Designing an antibody against a cyanobacterial ester cyclase

The target was an ester cyclase from Cyanophyceae: MSCTENCGIDALRVYHESFFDDFFAAFPDIQIEIVQQVAEGDRVVSYIISHGKHSGSFYGIAPTGRSISTSVIRIDRVQDGKIAEHWSVSDAAGLMQQLQS

The starting antibody Fv, numbered sequentially along each chain, was: VH: DVQLQESGPSLVKPSQTLSLTCSVTGDSVLSGLRSWIRKFPGNRLEYMGYVFVFDYTYYNPSLKSRISITRDTSKNQYYLDLNSVTTEDTATYYCANNHLEYWGQGTLVTVSA VL: DIVLTQSPATLSVTPGNSVSLSCRASQSVEAILHWYQQKSHESPRLLIKYADELESGIPSRFSGSGSGTDFTLSINSVETEDFGMYFCQQISGRRRTFGGGTKLEIK

The predicted pose of the binder on its target:
């Protein structure tokens, strides 16, 4: 899930708040592993793996108790110490398969 | 073993900013939500908020205009700033990890003129 | 916001007897409810995760049950080190809320 259009700081903040409400209801014990991070100019690219336990309802799937690992690659443009723009690609299909298998 | 340790002033005057540091050992400050909680006289707990990776934060609405939670990954620390304090902010302040299974020892902050 | 109401506010018990502490939510929290103990001069300690999962290192005399809006922490054969405050906590999206607590004290 990503913010790809009109991603000013306010729009990005609103988008992330809604997504994280749903996500943290389902995976409240989330931890991350930064696998690799590279920076050039004002952009930072991060490859991360998130780990959690499926402990609440998520997209209509009742809690399964399964441990999940899901990957995200994100690009952040930083301005004045804050994220000004954000783009990401995540393995949503892989996550859903872990919850259903 | 994971350990969290609060540090900062024990006495703050009204209208000033309360600033606390949580030092994390045995785990990365990035590995989950990093929380601040306080306990008021009378044993009431209040969840204040958290910081997560990539500048994602949550702040209790009762504190939203006054609170800021930040981190410094190079020092493996995260911070609480609470602006414009009053005597009603006198409490013991705790830092804690994602599931609140690891808590700091707590630091009493008194707001008094 | 979800309000957690803990009852009773104070519970007096003779060591050796068993007790149950109640936590009721103003709306369903499914199984995302945790229980903490706080003894005098100590930090809170996680006892039970997700309503009924005993945290590692916590004595088996503690157990949790419930779902939806009604949750119970049970202590079989209370020991003198069990006296103190007990709090429930819920998680709903980003929001995390504590109950008002139950004081467990010697009768």
């Amino acid at each position: 899930m990503s913010c790809t259009e009109n991603c000013g700081i306010d729009a990005l903040r609103v988008y992330h708040e809604s997504f994280f409400d749903d996500f943290f209801a389902a995976f409240p014990d989330i931890q991350i592993e930064i696998v690799q991070q590279v920076a050039e100019g004002d952009r930072v690219v991060s490859y991360i793996i998130s780990h959690g336990k499926h402990s609440g309802s998520f997209y209509g799937i009742a809690p399964t108790g399964r441990s999940i690992s899901t990957s995200v690659i994100r690009i952040d443009r930083v301005q004045d110490g804050k994220i000004a723009e954000h783009w990401s690609v995540s393995d949503a299909a892989g996550l859903m398969q872990q919850l259903q298998s | 073993d994971v350990q969290l340790q609060e540090s900062g002033p024990s006495l703050v005057k009204p209208s000033q900013t309360l600033s606390l540091t949580c030092s994390v050992t045995g785990d990365s400050v990035l590995s989950g939500l990093r929380s601040w909680i306080r306990k008021f006289p009378g044993n009431r707990l209040e969840y204040m908020g958290y910081v997560f990776v990539f500048d994602y934060t949550y702040y209790n609405p009762s504190l939203k205009s006054r609170i800021s939670i930040t981190r410094d990954t190079s020092k493996n620390q995260y911070y609480l700033d609470l602006n414009s304090v009053t005597t009603e902010d006198t409490a013991t302040y705790y830092c804690a990890n994602n599931h609140l299974e690891y808590w700091g020892q707590g630091t009493l902050v008194t707001v008094s003129a | 916001d979800i309000v957690l109401t803990q009852s009773p506010a104070t519970l007096s018990v003779t060591p050796g007897n068993s007790v149950s502490l109640s936590c009721r939510a103003s709306q369903s929290v499914e199984a995302i409810l945790h229980w903490y103990q706080q003894k005098s001069h100590e930090s809170p300690r996680l006892l039970i995760k997700y309503a009924d999962e005993l945290e590692s290192g916590i004595p088996s005399r503690f157990s949790g049950s419930g779902s939806g809006t009604d949750f119970t922490l049970s202590i079989n054969s209370v020991e003198t080190e069990d006296f103190g405050m007990y709090f429930c906590q819920q998680i709903s999206g980003r929001r995390r809320t504590f109950g008002g607590g139950t004081k467990l004290e010697i009768k």

All structures and changes in binding described here were predicted by computer, not measured.

Round 1 paired heavy-chain D55R with light-chain G93Y. The starting design, our first parent, could not be placed reliably on the target, so neither old residue had known contacts. After these swaps, the binder was predicted to bind more loosely. Its placement stayed uncertain, leaving no contacts to explain why.

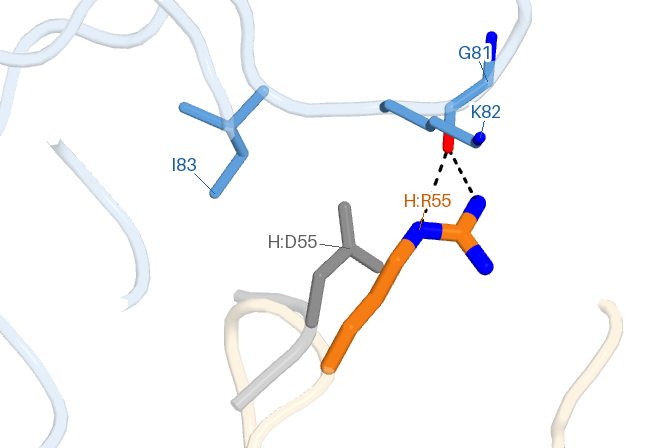
Heavy-chain D55R near target G81, K82 and I83, with the old side chain in gray, the new one in orange and the target's residues in blue. These views use one predicted model apiece and draw its polar contacts as dashes; the description keeps to bonds found in a majority of the models.

Round 2 tried light-chain G93S alone. Introduced into the parent, it was predicted to loosen binding, again without a dependable structure. Glycine allows backbone shapes that other residues resist, which this loop may have needed.

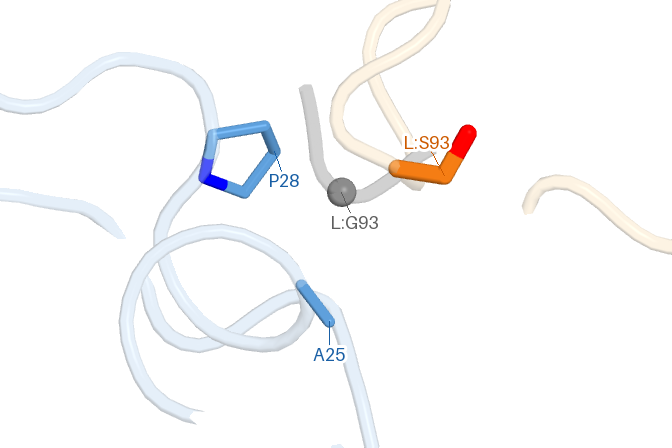
Light-chain G93S near target A25 and P28, with the old binder laid onto the new pose.

Round 3 combined heavy-chain V53L with light-chain E53Q/G93M, all at positions whose contacts were unknown. Carrying these, the binder was expected to bind worse than the parent. The complex remained unresolved, and no one swap could be blamed.

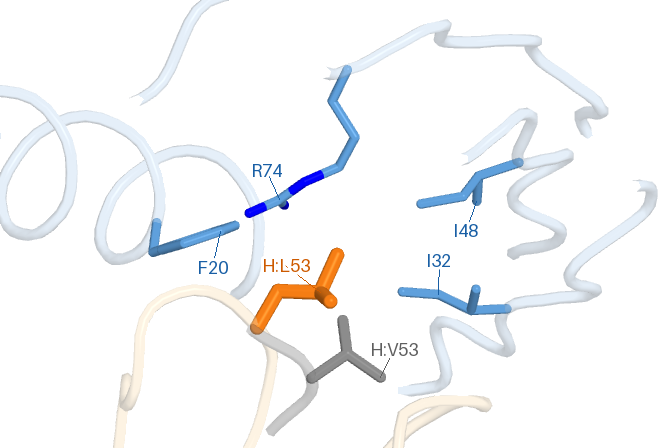
Heavy-chain V53L near target F20, I32, I48 and R74.

Round 4 returned to that CDR-H2 valine with heavy-chain V53I. The prediction was favorable, and this design became the parent. The antibody now had a credible pose, with the isoleucine against target I32 and I34. Isoleucine keeps valine's branch near the backbone and adds a carbon, which probably helped it reach this hydrophobic strand.

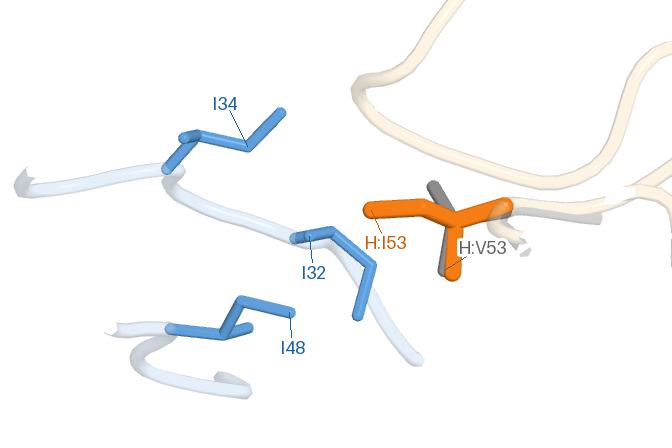
Heavy-chain V53I beside target I32, I34 and I48.

Round 5 made heavy-chain S31D/N98K and light-chain Y50F. S31 had shared a backbone hydrogen bond with target I32, N98 had bonded to the backbone of target D29 and I30, and Y50 had rested on target P28 and S55. After the swaps, the binder was predicted to bind far more loosely, and its pose became uncertain. Lysine may have been a poor substitute for asparagine's short amide, though any of the edits could have contributed.

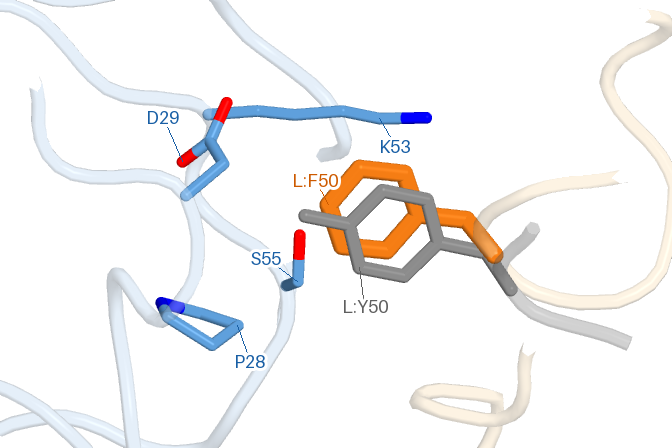
Light-chain Y50F near target P28, D29, K53 and S55.

Round 6 tested heavy-chain S31K/F52W with light-chain G93D. S31 held its backbone bond, F52 lay among target F20, F24, I30 and I32, and G93 grazed target D21, F24 and A25. Built into the parent, the set sharply loosened predicted binding, and no reliable pose survived. All three residues grew, so crowding was a plausible cause.

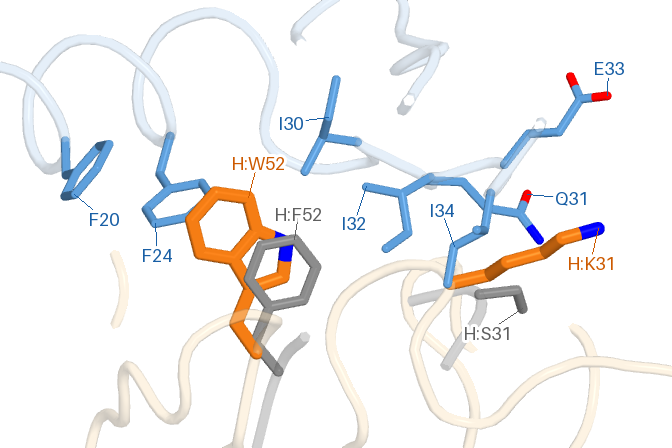
Heavy-chain S31K/F52W near target F20, F24 and I30 through I34.

Round 7 made heavy-chain S31I/Y56Q/N98R. S31 and N98 had bonded to the target's backbone, while Y56 had leaned on target H16 and F20 and hydrogen-bonded to H16 and R74. With these swaps, the binder was expected to bind far worse than the parent, and it could not be placed with confidence. Losing the aromatic ring or the compact amide may have mattered.

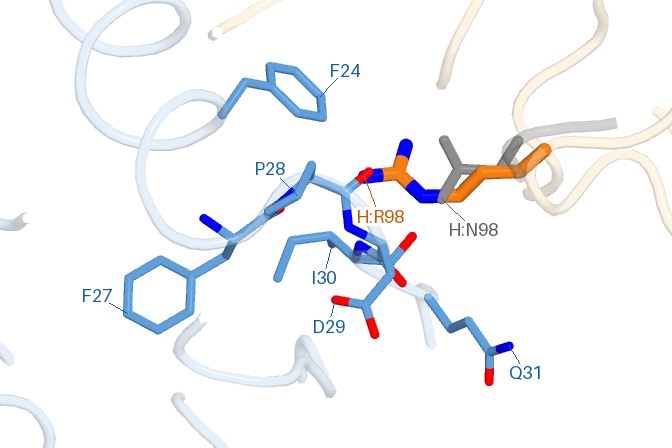
Heavy-chain N98R near target F24 and F27 through Q31.

Round 8 joined heavy-chain G32R to light-chain I32L. The glycine had only brushed target I30, and the isoleucine had touched target P28. The computed effect was favorable, making this the new parent. The arginine hydrogen-bonded to target Q31, the leucine met target A25, S55 and G56, and heavy-chain N98 gained a bond to the backbone of target P28. Either swap could have helped by extending the interface.

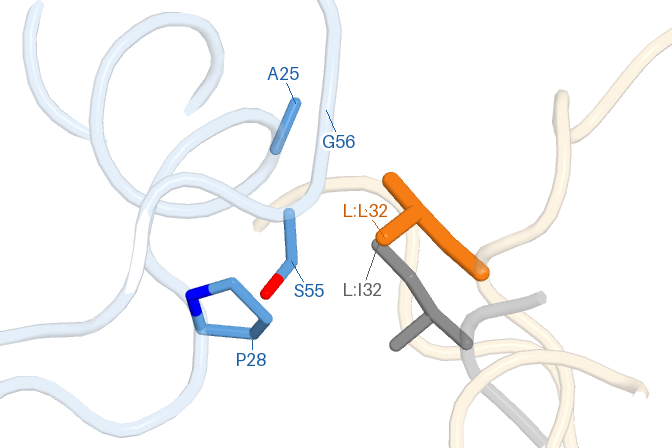
Light-chain I32L beside target A25, P28, S55 and G56.

Round 9 tried heavy-chain S31A with light-chain E30S. S31 had its backbone bond to target I32, and E30 had hydrogen-bonded to both the side chain and backbone of target S57. After this pair, the binder was predicted to bind more loosely. Alanine kept the backbone bond, but the new serine made no lasting contact, and heavy-chain N98 lost its bond to target P28. Serine was probably too short to replace glutamate.

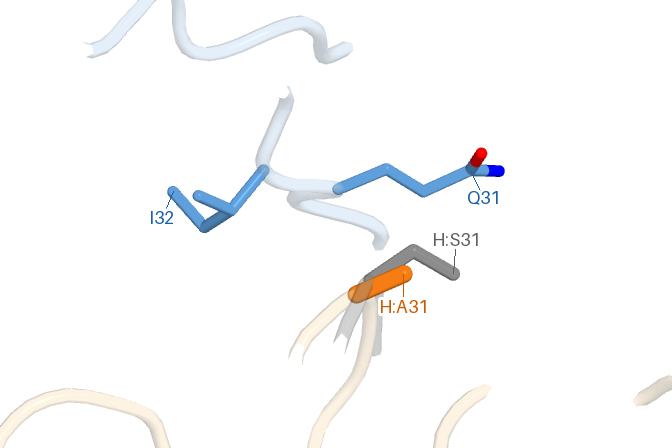
Heavy-chain S31A beside target Q31 and I32.

Round 10 made heavy-chain L33P/L100P. L33 had touched target F24, while L100 had no regular partner on the target. Engineered into the parent, the prolines tightened predicted binding and were carried forward. P33 contacted target F24 and I30, and P100 stayed out of contact. Heavy-chain Y50 gained target F20, though heavy-chain Y56 lost its bond to target R74. Proline restricts the backbone, so either swap may have steadied a useful loop shape.

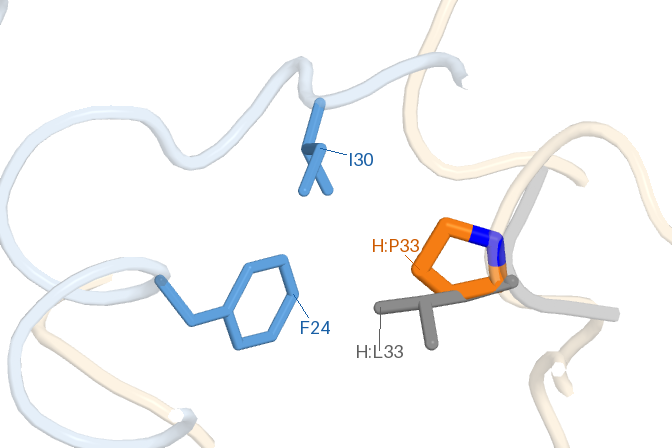
Heavy-chain L33P beside target F24 and I30.

Round 11 combined heavy-chain R32G with light-chain Y50R/R94F. R32 had lain along target Q31, Y50 against target P28 and S55, and R94 against target F24 and D21, forming a salt bridge with the latter. Carrying these swaps, the binder was predicted to bind far worse, with no trustworthy pose. Phenylalanine could not pair with aspartate's charge, and arginine near target K53 may have added repulsion.

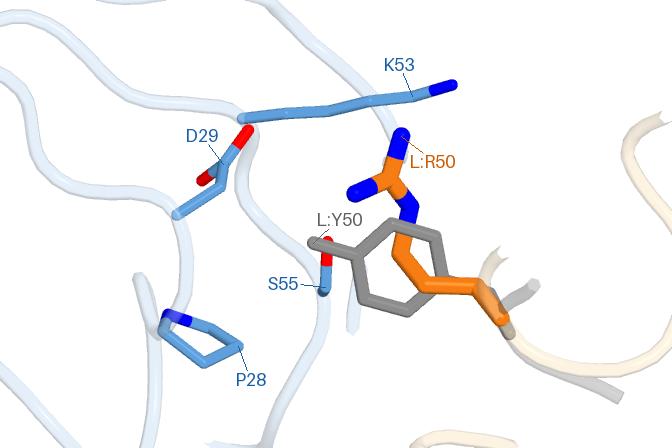
Light-chain Y50R near target P28, D29, K53 and S55.

Round 12 paired heavy-chain F52W with light-chain R94N. F52 had touched target F20, I30 and I32, and R94 had held the salt bridge to target D21. The modelled effect was unfavorable. Tryptophan kept the same partners, whereas asparagine made only a hydrogen bond to D21 and no longer reached target F24. That pointed toward the lost arginine, without clearing the tryptophan.

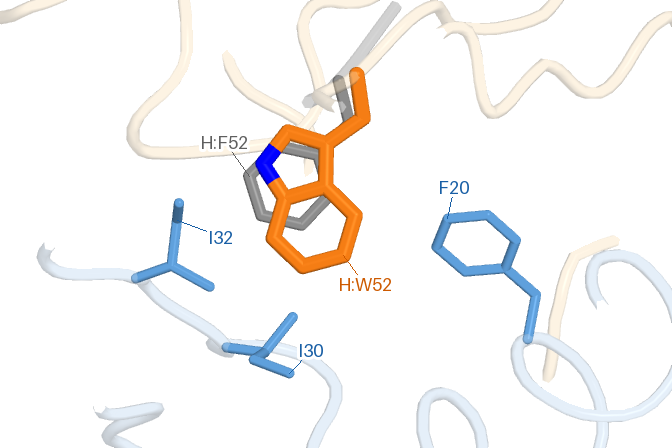
Heavy-chain F52W beside target F20, I30 and I32.

Round 13 tested heavy-chain R32H with light-chain Y50W, replacing residues that lay against target Q31 and against target P28 and S55, respectively. After the swaps, the binder was expected to bind more loosely. Both newcomers kept those partners, so the contacts did not explain the decline.

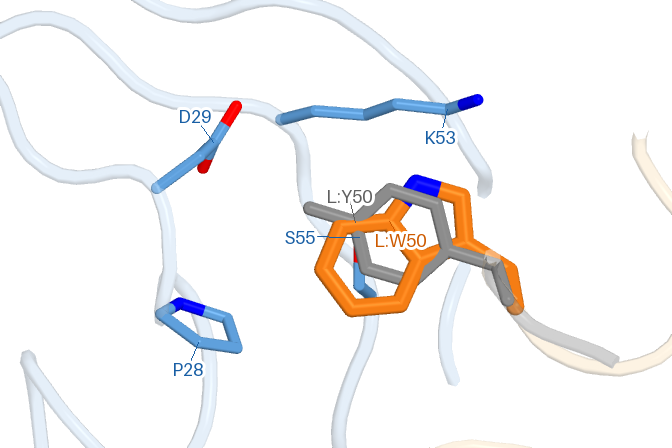
Light-chain Y50W near target P28, D29, K53 and S55.

Round 14 made heavy-chain S31G/F54L. S31 had its usual backbone bond, and F54 had covered target S46, I48 and R74. Put into the parent, the pair greatly weakened predicted binding. Glycine kept the bond, but leucine left S46 and I48 and sat against target H16, R74 and I83. Heavy-chain I53 also lost target I34, and heavy-chain Y50 lost target F20. A flat ring may have suited this strand surface better, or glycine may have made its loop too flexible.

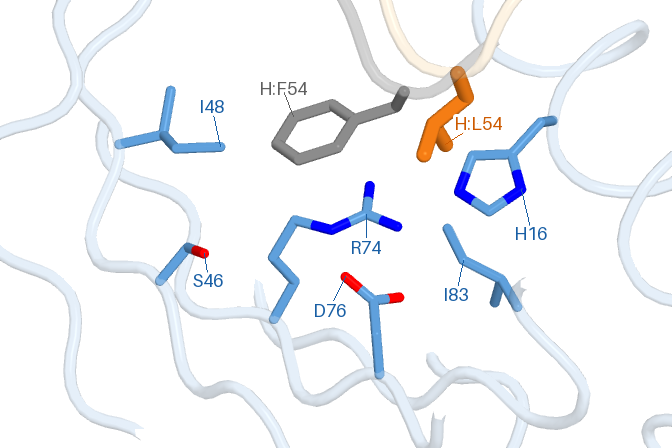
Heavy-chain F54L among target H16, S46, I48, R74, D76 and I83.

Round 15 tried heavy-chain S31L with light-chain R96Y. The serine had bonded to target I32, and the arginine had rested on target F24. With both swaps, the binder was expected to bind far worse than the parent. The pose shifted, and the tyrosine found no stable contact. Leucine kept the backbone bond and pressed against target I32 and I34, while heavy-chain I53 lost I34, suggesting that the two competed for space.

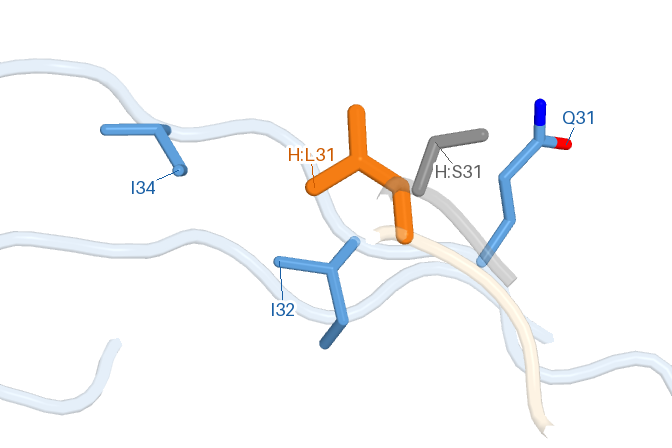
Heavy-chain S31L beside target Q31, I32 and I34.

Round 16 combined heavy-chain R34Y with light-chain S92K/R95N, at positions with no consistent target contact. The prediction was favorable, and the design became the parent. Of the new residues, only K92 reached the target, just skimming A25. Elsewhere, heavy-chain P33 gained target F20, heavy-chain N98 gained target F24, and heavy-chain Y56 recovered its bond to target R74. The benefit was probably indirect, through the positioning of the loops.

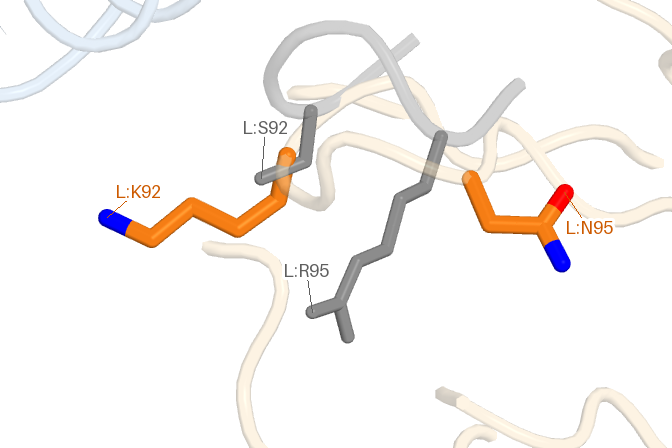
Light-chain S92K/R95N, with no target residue close enough to be drawn.

Round 17 made light-chain E30L/I91K. E30 had hydrogen-bonded to target S57, and I91 had sat against target P28. After these swaps, the binder was predicted to bind far more loosely. The pose moved, with leucine touching target P63 and T64, and lysine forming a salt bridge with target D29 and a backbone bond to S55. Heavy-chain P33 lost target F20, F24 and I30, so the new polar contacts apparently did not repay the lost hydrophobic fit.

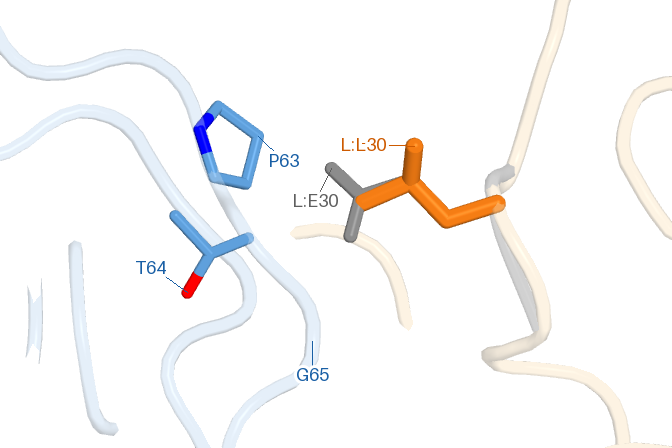
Light-chain E30L near target P63, T64 and G65, with the old binder laid onto the new pose.

Round 18 tested heavy-chain P33N alone, where proline had nestled against target F20, F24 and I30. Introduced into the parent, it sharply loosened predicted binding. Asparagine kept only F24, heavy-chain Y50 lost target F20, and heavy-chain N98 lost target F24 and its bond to target I30. A polar, more flexible residue probably suited this oily patch poorly and unsettled its neighbors.

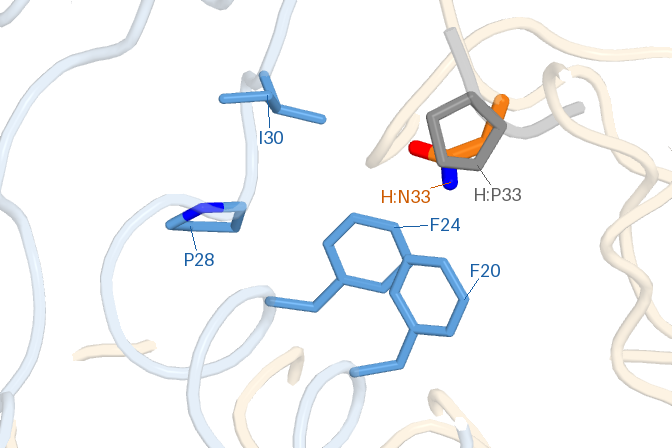
Heavy-chain P33N near target F20, F24, P28 and I30.

The best design overall came from round 16, carrying heavy-chain G32R/L33P/R34Y/V53I/L100P and light-chain I32L/S92K/R95N. It had a confident modelled interface and was predicted to bind far better than the start.

Its sequence was: VH: DVQLQESGPSLVKPSQTLSLTCSVTGDSVLSRPYSWIRKFPGNRLEYMGYVFIFDYTYYNPSLKSRISITRDTSKNQYYLDLNSVTTEDTATYYCANNHPEYWGQGTLVTVSA VL: DIVLTQSPATLSVTPGNSVSLSCRASQSVEALLHWYQQKSHESPRLLIKYADELESGIPSRFSGSGSGTDFTLSINSVETEDFGMYFCQQIKGRNRTFGGGTKLEIK

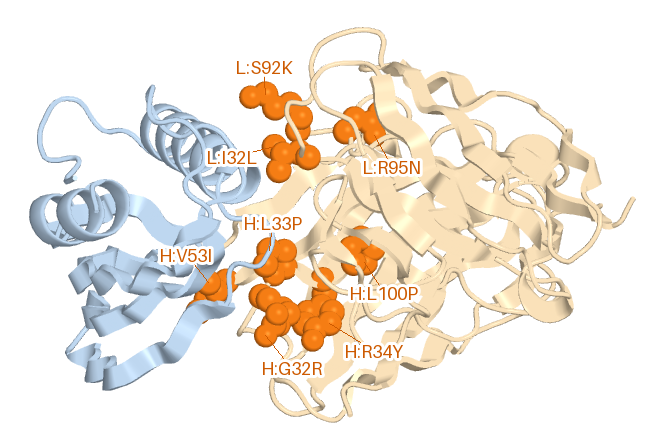
The final complex, with the target in pale blue, the binder in pale orange and side chains that differ from the start as orange spheres.

The predictions favored a close hydrophobic fit over target F20, F24, I30, I32 and I34, supplied by proline at heavy-chain 33, aromatics at heavy-chain 50 and 52, and isoleucine at heavy-chain 53. Rings at heavy-chain 54 and 56 extended that cover toward target I48, H16 and R74. Target P28 was flanked by heavy-chain H99 and light-chain Y50 and I91, while light-chain L32 covered target S55 and G56, and light-chain R96 lay against target F24.

Around this core, the predictions favored well-matched polar groups: asparagine at heavy-chain 98 for the target's exposed backbone, arginine at heavy-chain 32 along target Q31, glutamates at light-chain 30 and 53 for target S57 and K53, and arginine at light-chain 94 for target D21. They argued against a polar residue at heavy-chain 33 and against trading established packing for new contacts. Every design replacing heavy-chain S31 or light-chain G93 also fared worse, although only light-chain G93S was tested alone.